User: What chemical problem does this site on a metazoan pyridoxal kinase pose for a nanobody?

Target: MTGRSVSCFQGYAHWKGQVLTADELNVLYEGIKLNNVNHYDYVLTGYTRDTSFLETVVDIVQELKRLNPKLVYVCDPVMGDQGSMYVPENILPVYRDKVVAVADILTPNQFEAELLTGRKISTEKDALEVMDLLHQMGPDMVVLTSTDLISPHGGQFLVALGSQKMVRPDGTTSTQKIRMEMPKVDAVFVGTGDLFAAMLLAWTHHHPKDLKAACEKTVSVLHHVIKRTITYANKMAGPGKRPSPAQLELRMVQSKKDIEYPAIVVEAIVL

Starting nanobody: EVQLVESGGGLVQAGGSLRLSCVASGISASTLSVAWYRQPPGNERDWVATIGPKKNLFADSVKGRFTVSRDNAKNTLYLQMNSLEPEDTATYYCWDYARDIWGQGTLVTVSS

Here is the predicted structure of the unmutated complex.
Amino acid sequence: MTGRSVSCFQGYAHWKGQVLTADELNVLYEGIKLNNVNHYDYVLTGYTRDTSFLETVVDIVQELKRLNPKLVYVCDPVMGDQGSMYVPENILPVYRDKVVAVADILTPNQFEAELLTGRKISTEKDALEVMDLLHQMGPDMVVLTSTDLISPHGGQFLVALGSQKMVRPDGTTSTQKIRMEMPKVDAVFVGTGDLFAAMLLAWTHHHPKDLKAACEKTVSVLHHVIKRTITYANKMAGPGKRPSPAQLELRMVQSKKDIEYPAIVVEAIVL
Amino acid sequence: EVQLVESGGGLVQAGGSLRLSCVASGISASTLSVAWYRQPPGNERDWVATIGPKKNLFADSVKGRFTVSRDNAKNTLYLQMNSLEPEDTATYYCWDYARDIWGQGTLVTVSS
Repeated sequence: MTGRSVSCFQGYAHWKGQVLTADELNVLYEGIKLNNVNHYDYVLTGYTRDTSFLETVVDIVQELKRLNPKLVYVCDPVMGDQGSMYVPENILPVYRDKVVAVADILTPNQFEAELLTGRKISTEKDALEVMDLLHQMGPDMVVLTSTDLISPHGGQFLVALGSQKMVRPDGTTSTQKIRMEMPKVDAVFVGTGDLFAAMLLAWTHHHPKDLKAACEKTVSVLHHVIKRTITYANKMAGPGKRPSPAQLELRMVQSKKDIEYPAIVVEAIVL
Repeated sequence: EVQLVESGGGLVQAGGSLRLSCVASGISASTLSVAWYRQPPGNERDWVATIGPKKNLFADSVKGRFTVSRDNAKNTLYLQMNSLEPEDTATYYCWDYARDIWGQGTLVTVSS
């Protein structure tokens, strides 16, 4: 490793008790390394309950950006889901007022995007406008990792959206908006948000001006890991039984090839 | 108990101005997460503005005409509405979106 490494500020493991093992961390690191994002020019943060930790992250990111203006901060603003916060309420002002302003890539779910902007999302138009509001707050790249929007292909699909803001050579700005659809899986996984953010970092490094390509690869990796995980979990639970949370731990080490060379199974639609 | 009470609505002619107030009780206005919404007659509530510390966010339909502010001493949030148009006629609400608490609303009527 060079003297410049990825400065990764991961909060605690997912709320429901999955802890990242050394093996899971190694798979994430190998994915980052294989995609040439193992330089100290990146910061990635996720779950935390501690406002002083977040404020420290902001100070560090600001200092690192003064030293390296090309630093990329990927922020997963983990606060809640489905109308319910699972962090203290005082976390929200820190994200909204301080953290988002220094983020380059932001990966909220729908509820978190609503909390950050004060605007509810009921339609795709609402979601696209909320992503533009988030661009105004700081990040040039925003991915709504899940929404309550109904897919044109039916309710068995999860709809995710992305937006990349870029500056044209003449100084004007443009955005590219995309929609992704993934089959819903009848299971609850811990760590999918962390996996998504880490993979998005890696693939946006390879595709810095092509969010569509980066997201297709990111979501395809997630699909392959989830499929392997649920297949293993069902086998271990046995016929007719639902897997336990422990049996549903993400099989990231076992999915190394899928992470490194994902077969693309999700096509993003440019909106 | 957190409560929000709007006031300052009324009848105003097109081109006029009006300032709405949202008085908070049970919490400091300095810590509130507040957005302004409006509900035109017979329609759903539409987002108007969100108060932020560095930058306020506005719907395109009101950008440049509306501003928001906070007076911590009076525990009050304001929506200043200028260059009003008949399309701005609505009941205006303040919303604490972190706690999902709405005020009762104040009616603004803009006559042509």

Model: The site spans helices and loops, mixing both charges with hydrophobic side chains and exposed backbone. A binder has to cover the greasy parts without stranding polar groups. Every structure and outcome here is computed by structure prediction, with nothing measured in a lab. Numbering runs sequentially along each chain, without an antibody scheme.

User: Binder K54, in CDR2, only grazes target D97 and A101. In which direction does K to R at position 54 push binding?

Model: Downward, in the prediction, so the start remains the running best. R54 merely brushes A101, while binder K55 gains packing on target Q136. The contacts do not explain the decline.

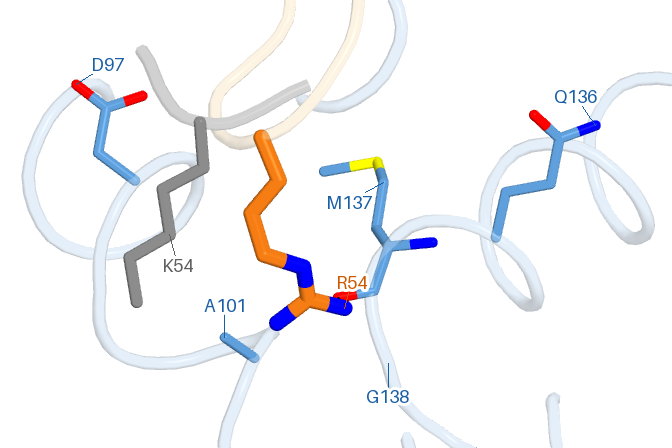
K to R at position 54 near target D97 and A101, with the old side chain gray, the new one orange and target residues blue. Each close-up shows one of several predicted models, with close polar atoms joined by dashes; the description keeps to bonds found in a majority of the models.

User: Binder P53, in CDR2, rests against target D97. Say we engineer in P to D at position 53. Gain, loss, or no real change?

Model: A large predicted gain, making this the running best. D53 keeps the packing and adds a backbone hydrogen bond to D97, and binder Y37 gains one to the backbone of target G118. Replacing proline frees a backbone NH and loosens the loop, which may outweigh bringing two negative charges together.

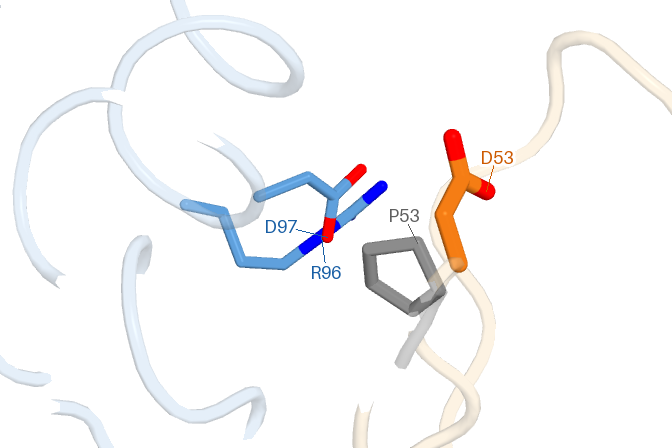
P to D at position 53, with target R96 and D97.

User: Binder S33, in CDR1, hydrogen-bonds to target R96. Imagine a variant differing from the running best only by S to Y at position 33. How does its affinity compare?

Model: Predicted affinity is much lower. Y33 trades the R96 bond for one to the backbone of target E89 and packing on L92 and P93. The binder also loses both newly gained hydrogen bonds and L57's contact with target L133, suggesting that the ring shifts the interface.

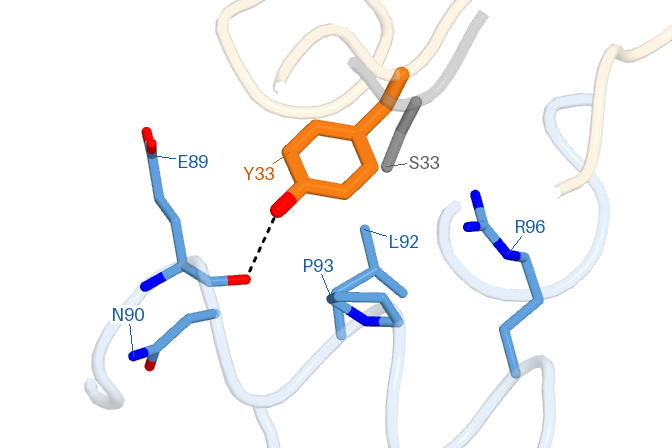
S to Y at position 33, with target E89, L92, P93 and R96.

User: In CDR2, binder T50 lies against target T117 and hydrogen-bonds to its backbone, while F58 has no consistent contact. Is binding preserved, improved, or reduced following T to I at position 50 plus F to L at position 58?

Model: Sharply reduced in the model, which finds no reliable placement for this variant. Isoleucine lacks threonine's hydroxyl, a plausible cost, but neither mutation can be blamed alone.

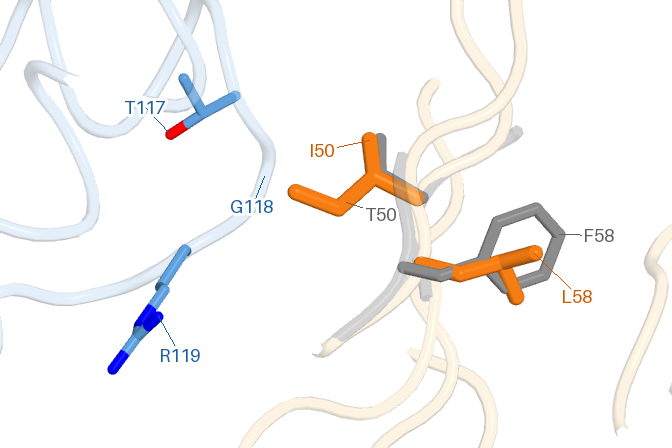
T to I at position 50 and F to L at position 58, overlaid on the earlier pose, with target T117, G118 and R119.

User: Binder L57, in CDR2, nestles against target T117, L133 and M137. Does L to R at position 57 help or hurt?

Model: It is predicted to hurt badly, leaving no trustworthy bound arrangement. This largely hydrophobic patch probably accommodates a long, charged side chain poorly.

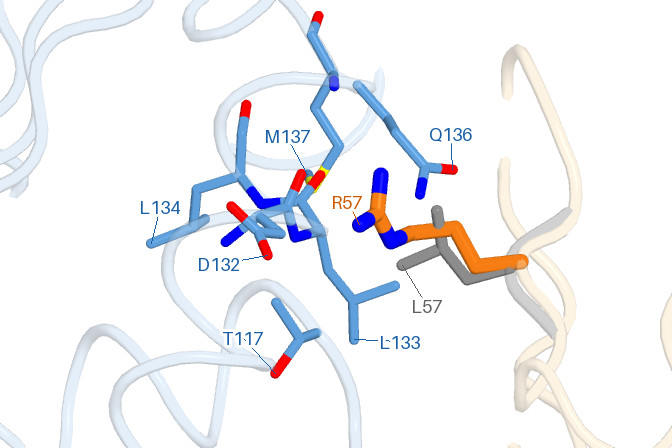
L to R at position 57, overlaid on the earlier pose, with target T117, L133 and M137.

User: Binder T50 still has its bond and packing to target T117. Were the binder to carry T to H at position 50, how would it fare?

Model: Likely worse than the running best, by prediction. H50 leans on target R96 and T117 but loses the hydrogen bond. Binder L57 slips off T117, and binder W47 replaces Y37 in bonding to target G118. Both substitutions here remove the hydroxyl, which suggests it matters.

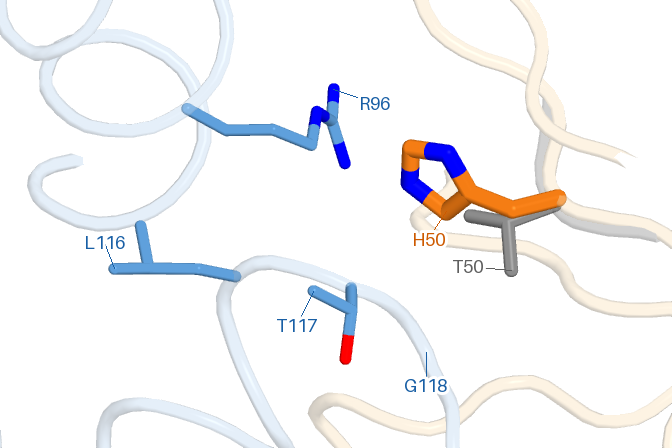
T to H at position 50, with target R96, T117 and G118.

User: Binder K55, in CDR2, hydrogen-bonds to the backbone of target Q136. In which direction does K to L at position 55 push binding?

Model: Upward, the model says, and this becomes the running best. L55 gives up the bond and settles against target M137. Covering methionine with a nonpolar side chain may be worth more than a hydrogen bond for which water competes.

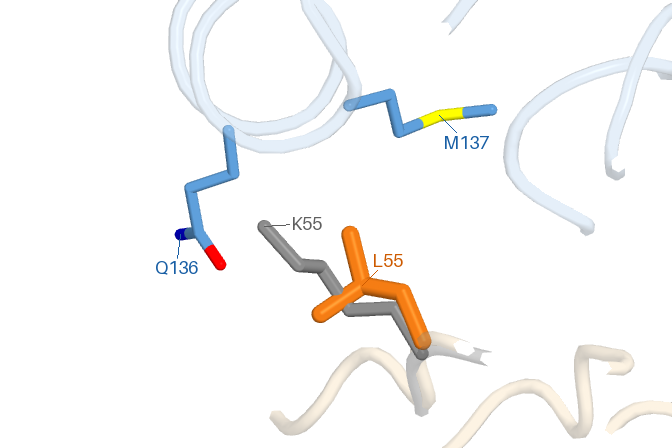
K to L at position 55, with target Q136 and M137.

User: Binder R99, in CDR3, lies against target E89. Say we make R to S at position 99. Gain, loss, or no real change?

Model: A large predicted loss, with no dependable binding geometry. Serine has neither arginine's reach nor its positive charge, and both probably help engage the glutamate.

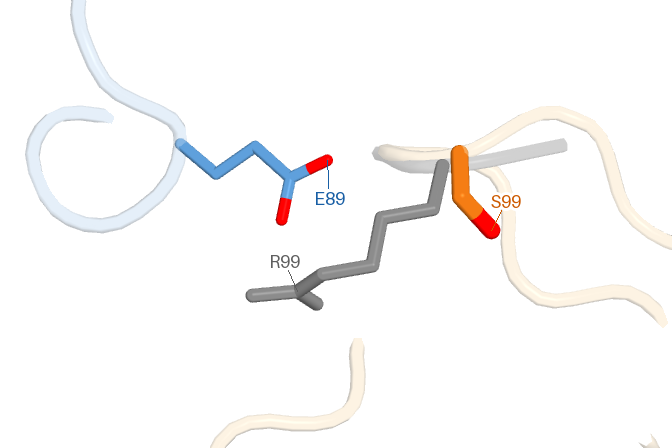
R to S at position 99, with target E89.

User: Binder L32, in CDR1, skims target R96, and G52, in CDR2, skims R96 and D97. Imagine L to M at position 32 together with G to P at position 52. How does affinity compare?

Model: Computed affinity is far lower. M32 still only skims R96, while P52 presses against it. Proline might strain the loop, but the contacts show no clear cause and the mutations are not separated.

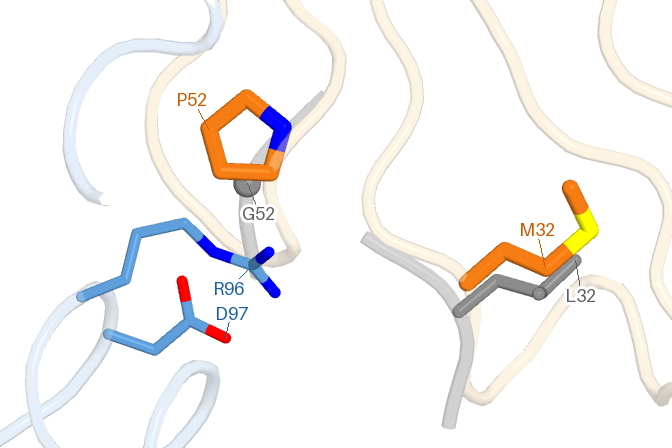
L to M at position 32 and G to P at position 52, with target R96 and D97.

User: Binder L55 sits against target M137. Is binding preserved, improved, or reduced following L to N at position 55?

Model: Reduced, according to the prediction. N55 hardly reaches M137. With leucine ahead of both lysine and asparagine, hydrophobic contact seems to be what this position rewards.

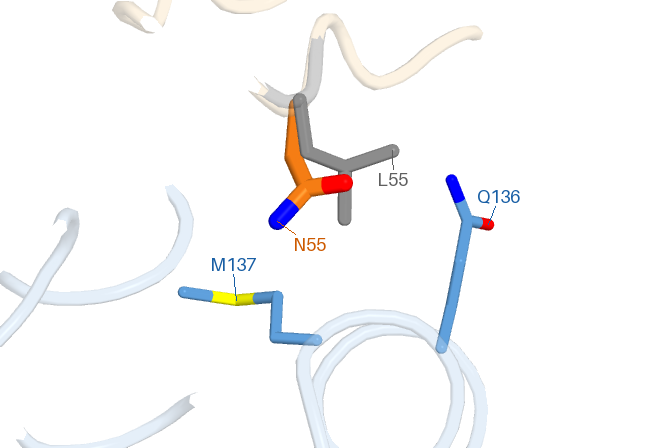
L to N at position 55, with target Q136 and M137.

User: Binder G52 is still only lightly in touch with target R96 and D97. Does G to Q at position 52 help or hurt?

Model: Neither: predicted binding is about level, and the running best stands. Q52 packs against R96 and hydrogen-bonds to the backbone of target L116. Binder Y37 loses its G118 bond, while binder R70 no longer sits near the like-charged R96. These changes may cancel, and glycine appears dispensable here.

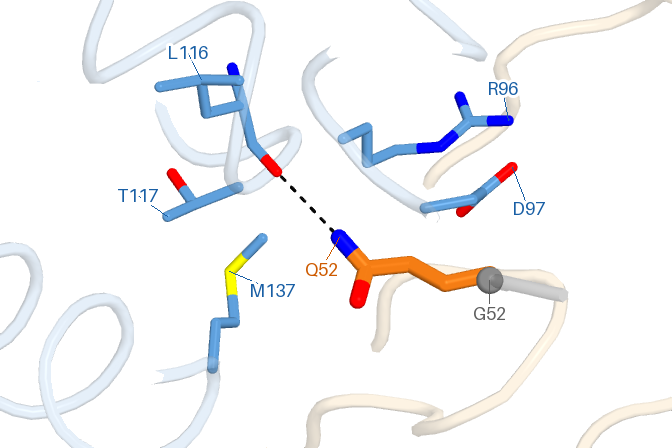
G to Q at position 52, with target R96, D97 and L116.

User: Binder S33 retains its hydrogen bond to target R96. Were the binder to carry S to F at position 33, how would it fare?

Model: Likely worse, in the model. F33 contacts target E89, L92 and P93, and binder T50 gains packing on target G118, but the R96 bond and Y37's bond to G118 disappear. For both aromatic replacements, added surface apparently fails to repay the loss of a small, well-placed hydroxyl.

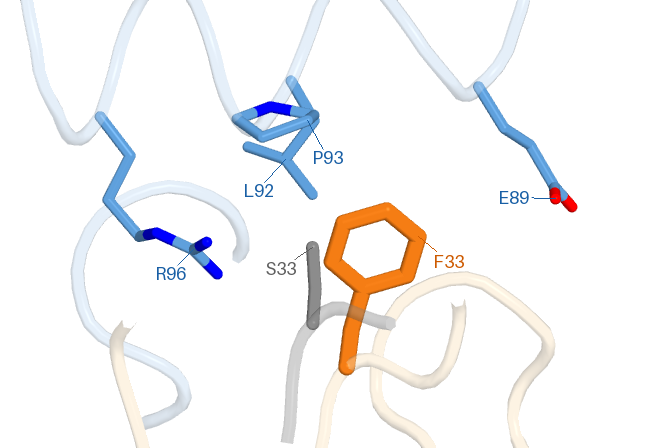
S to F at position 33, with target E89, L92, P93 and R96.

User: Binder R99 still rests on target E89. In which direction does R to W at position 99 push binding?

Model: Steeply downward, as predicted binding goes. W99 scarcely meets E89. Since small and bulky neutral replacements both fall behind, a long, positive side chain is probably what counts.

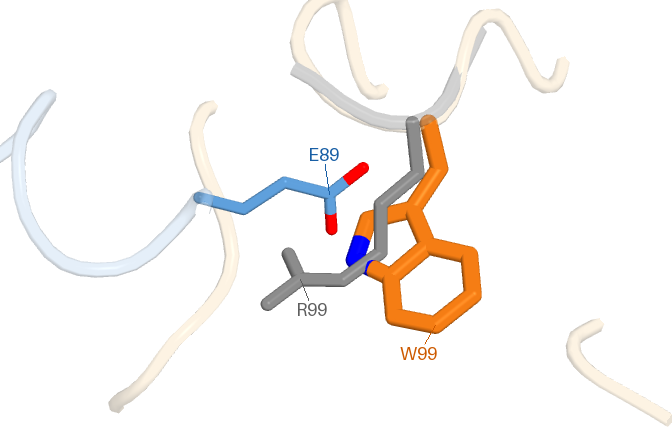
R to W at position 99, with target E89.

User: Binder Y97, in CDR3, covers target L92, L115 and G118 and hydrogen-bonds to R96. Say we introduce Y to L at position 97. Gain, loss, or no real change?

Model: A large computed loss. L97 keeps L115 and G118 but loses L92 and the R96 bond. Tyrosine seems suited to this mixed surface because it offers both a broad ring and a polar tip.

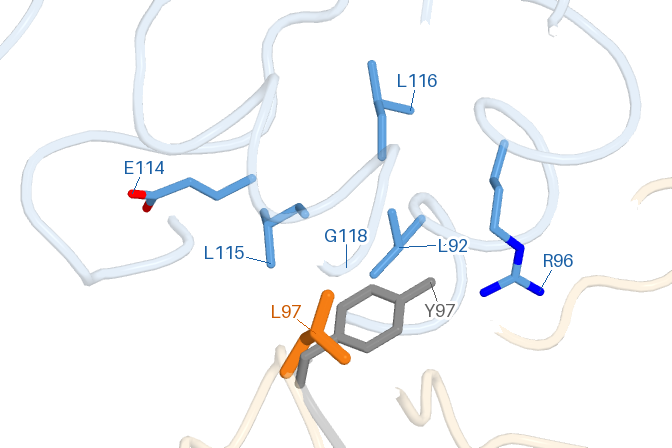
Y to L at position 97, with target L92, R96, L115 and G118.

User: Binder K54 now has no stable contact, and A98, in CDR3, grazes target M85, E89, L92 and L115. Imagine K to R at position 54 together with A to M at position 98. How does affinity compare?

Model: Predicted affinity is higher, and both mutations enter the running best. R54 hydrogen-bonds to the backbones of target D97 and M137 and packs against D97 and A101. M98 fills space beside target M85, E89 and L92. Binder Y37 loses its G118 bond, and R99 loses packing on E89, though a salt bridge joins them.

Arginine at position 54 does worse on its own in the starting design, but the loop has since changed at positions 53 and 55. The gain could therefore come from either mutation or both.

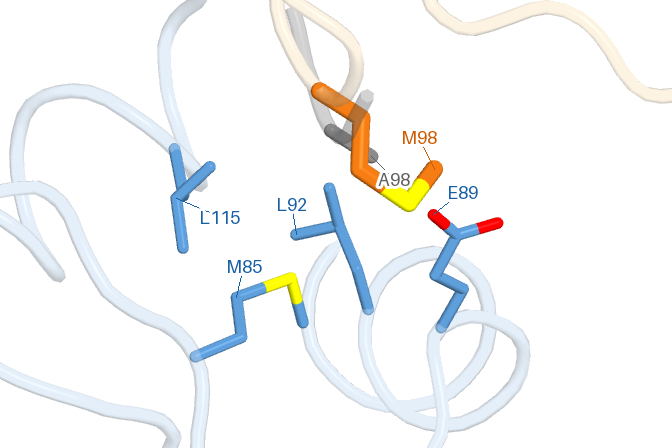
A to M at position 98, with target M85, E89, L92 and L115.

User: Which design is best overall?

Model: That last variant, carrying D53, R54, L55 and M98. Its interface is confidently modelled, and its predicted binding is far better than the start's.

Final nanobody: EVQLVESGGGLVQAGGSLRLSCVASGISASTLSVAWYRQPPGNERDWVATIGDRLNLFADSVKGRFTVSRDNAKNTLYLQMNSLEPEDTATYYCWDYMRDIWGQGTLVTVSS

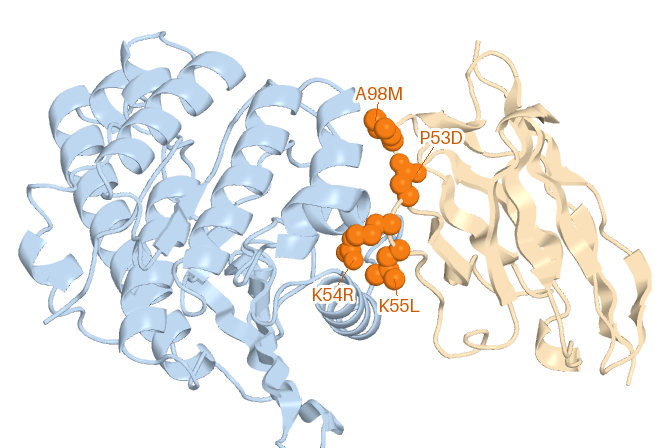
The final complex, with the target pale blue, the binder pale orange and side chains that differ from the start as orange spheres.

User: What does this target want from a binder?

Model: The predictions favor hydrophobic binder residues at 55 and 57, with leucines covering target M137 and L133. They favor hydroxyls at binder S33 and Y97 for target R96, and at T50 for the backbone of T117. Binder R99 supplies a positive partner for target E89, and aspartate beats proline at 53, possibly through its backbone. R54 and M98 are supported only as a pair. Binder A35, Y37, W47 and W95 contact the target's G118 to K120 loop, though no variant tests them.

The predictions argue against aromatic rings at 33, histidine at 50, lysine or asparagine at 55, arginine at 57, leucine at 97 and neutral replacements at 99. Extra contact tends not to pay when it displaces a well-placed polar partner of R96 or T117.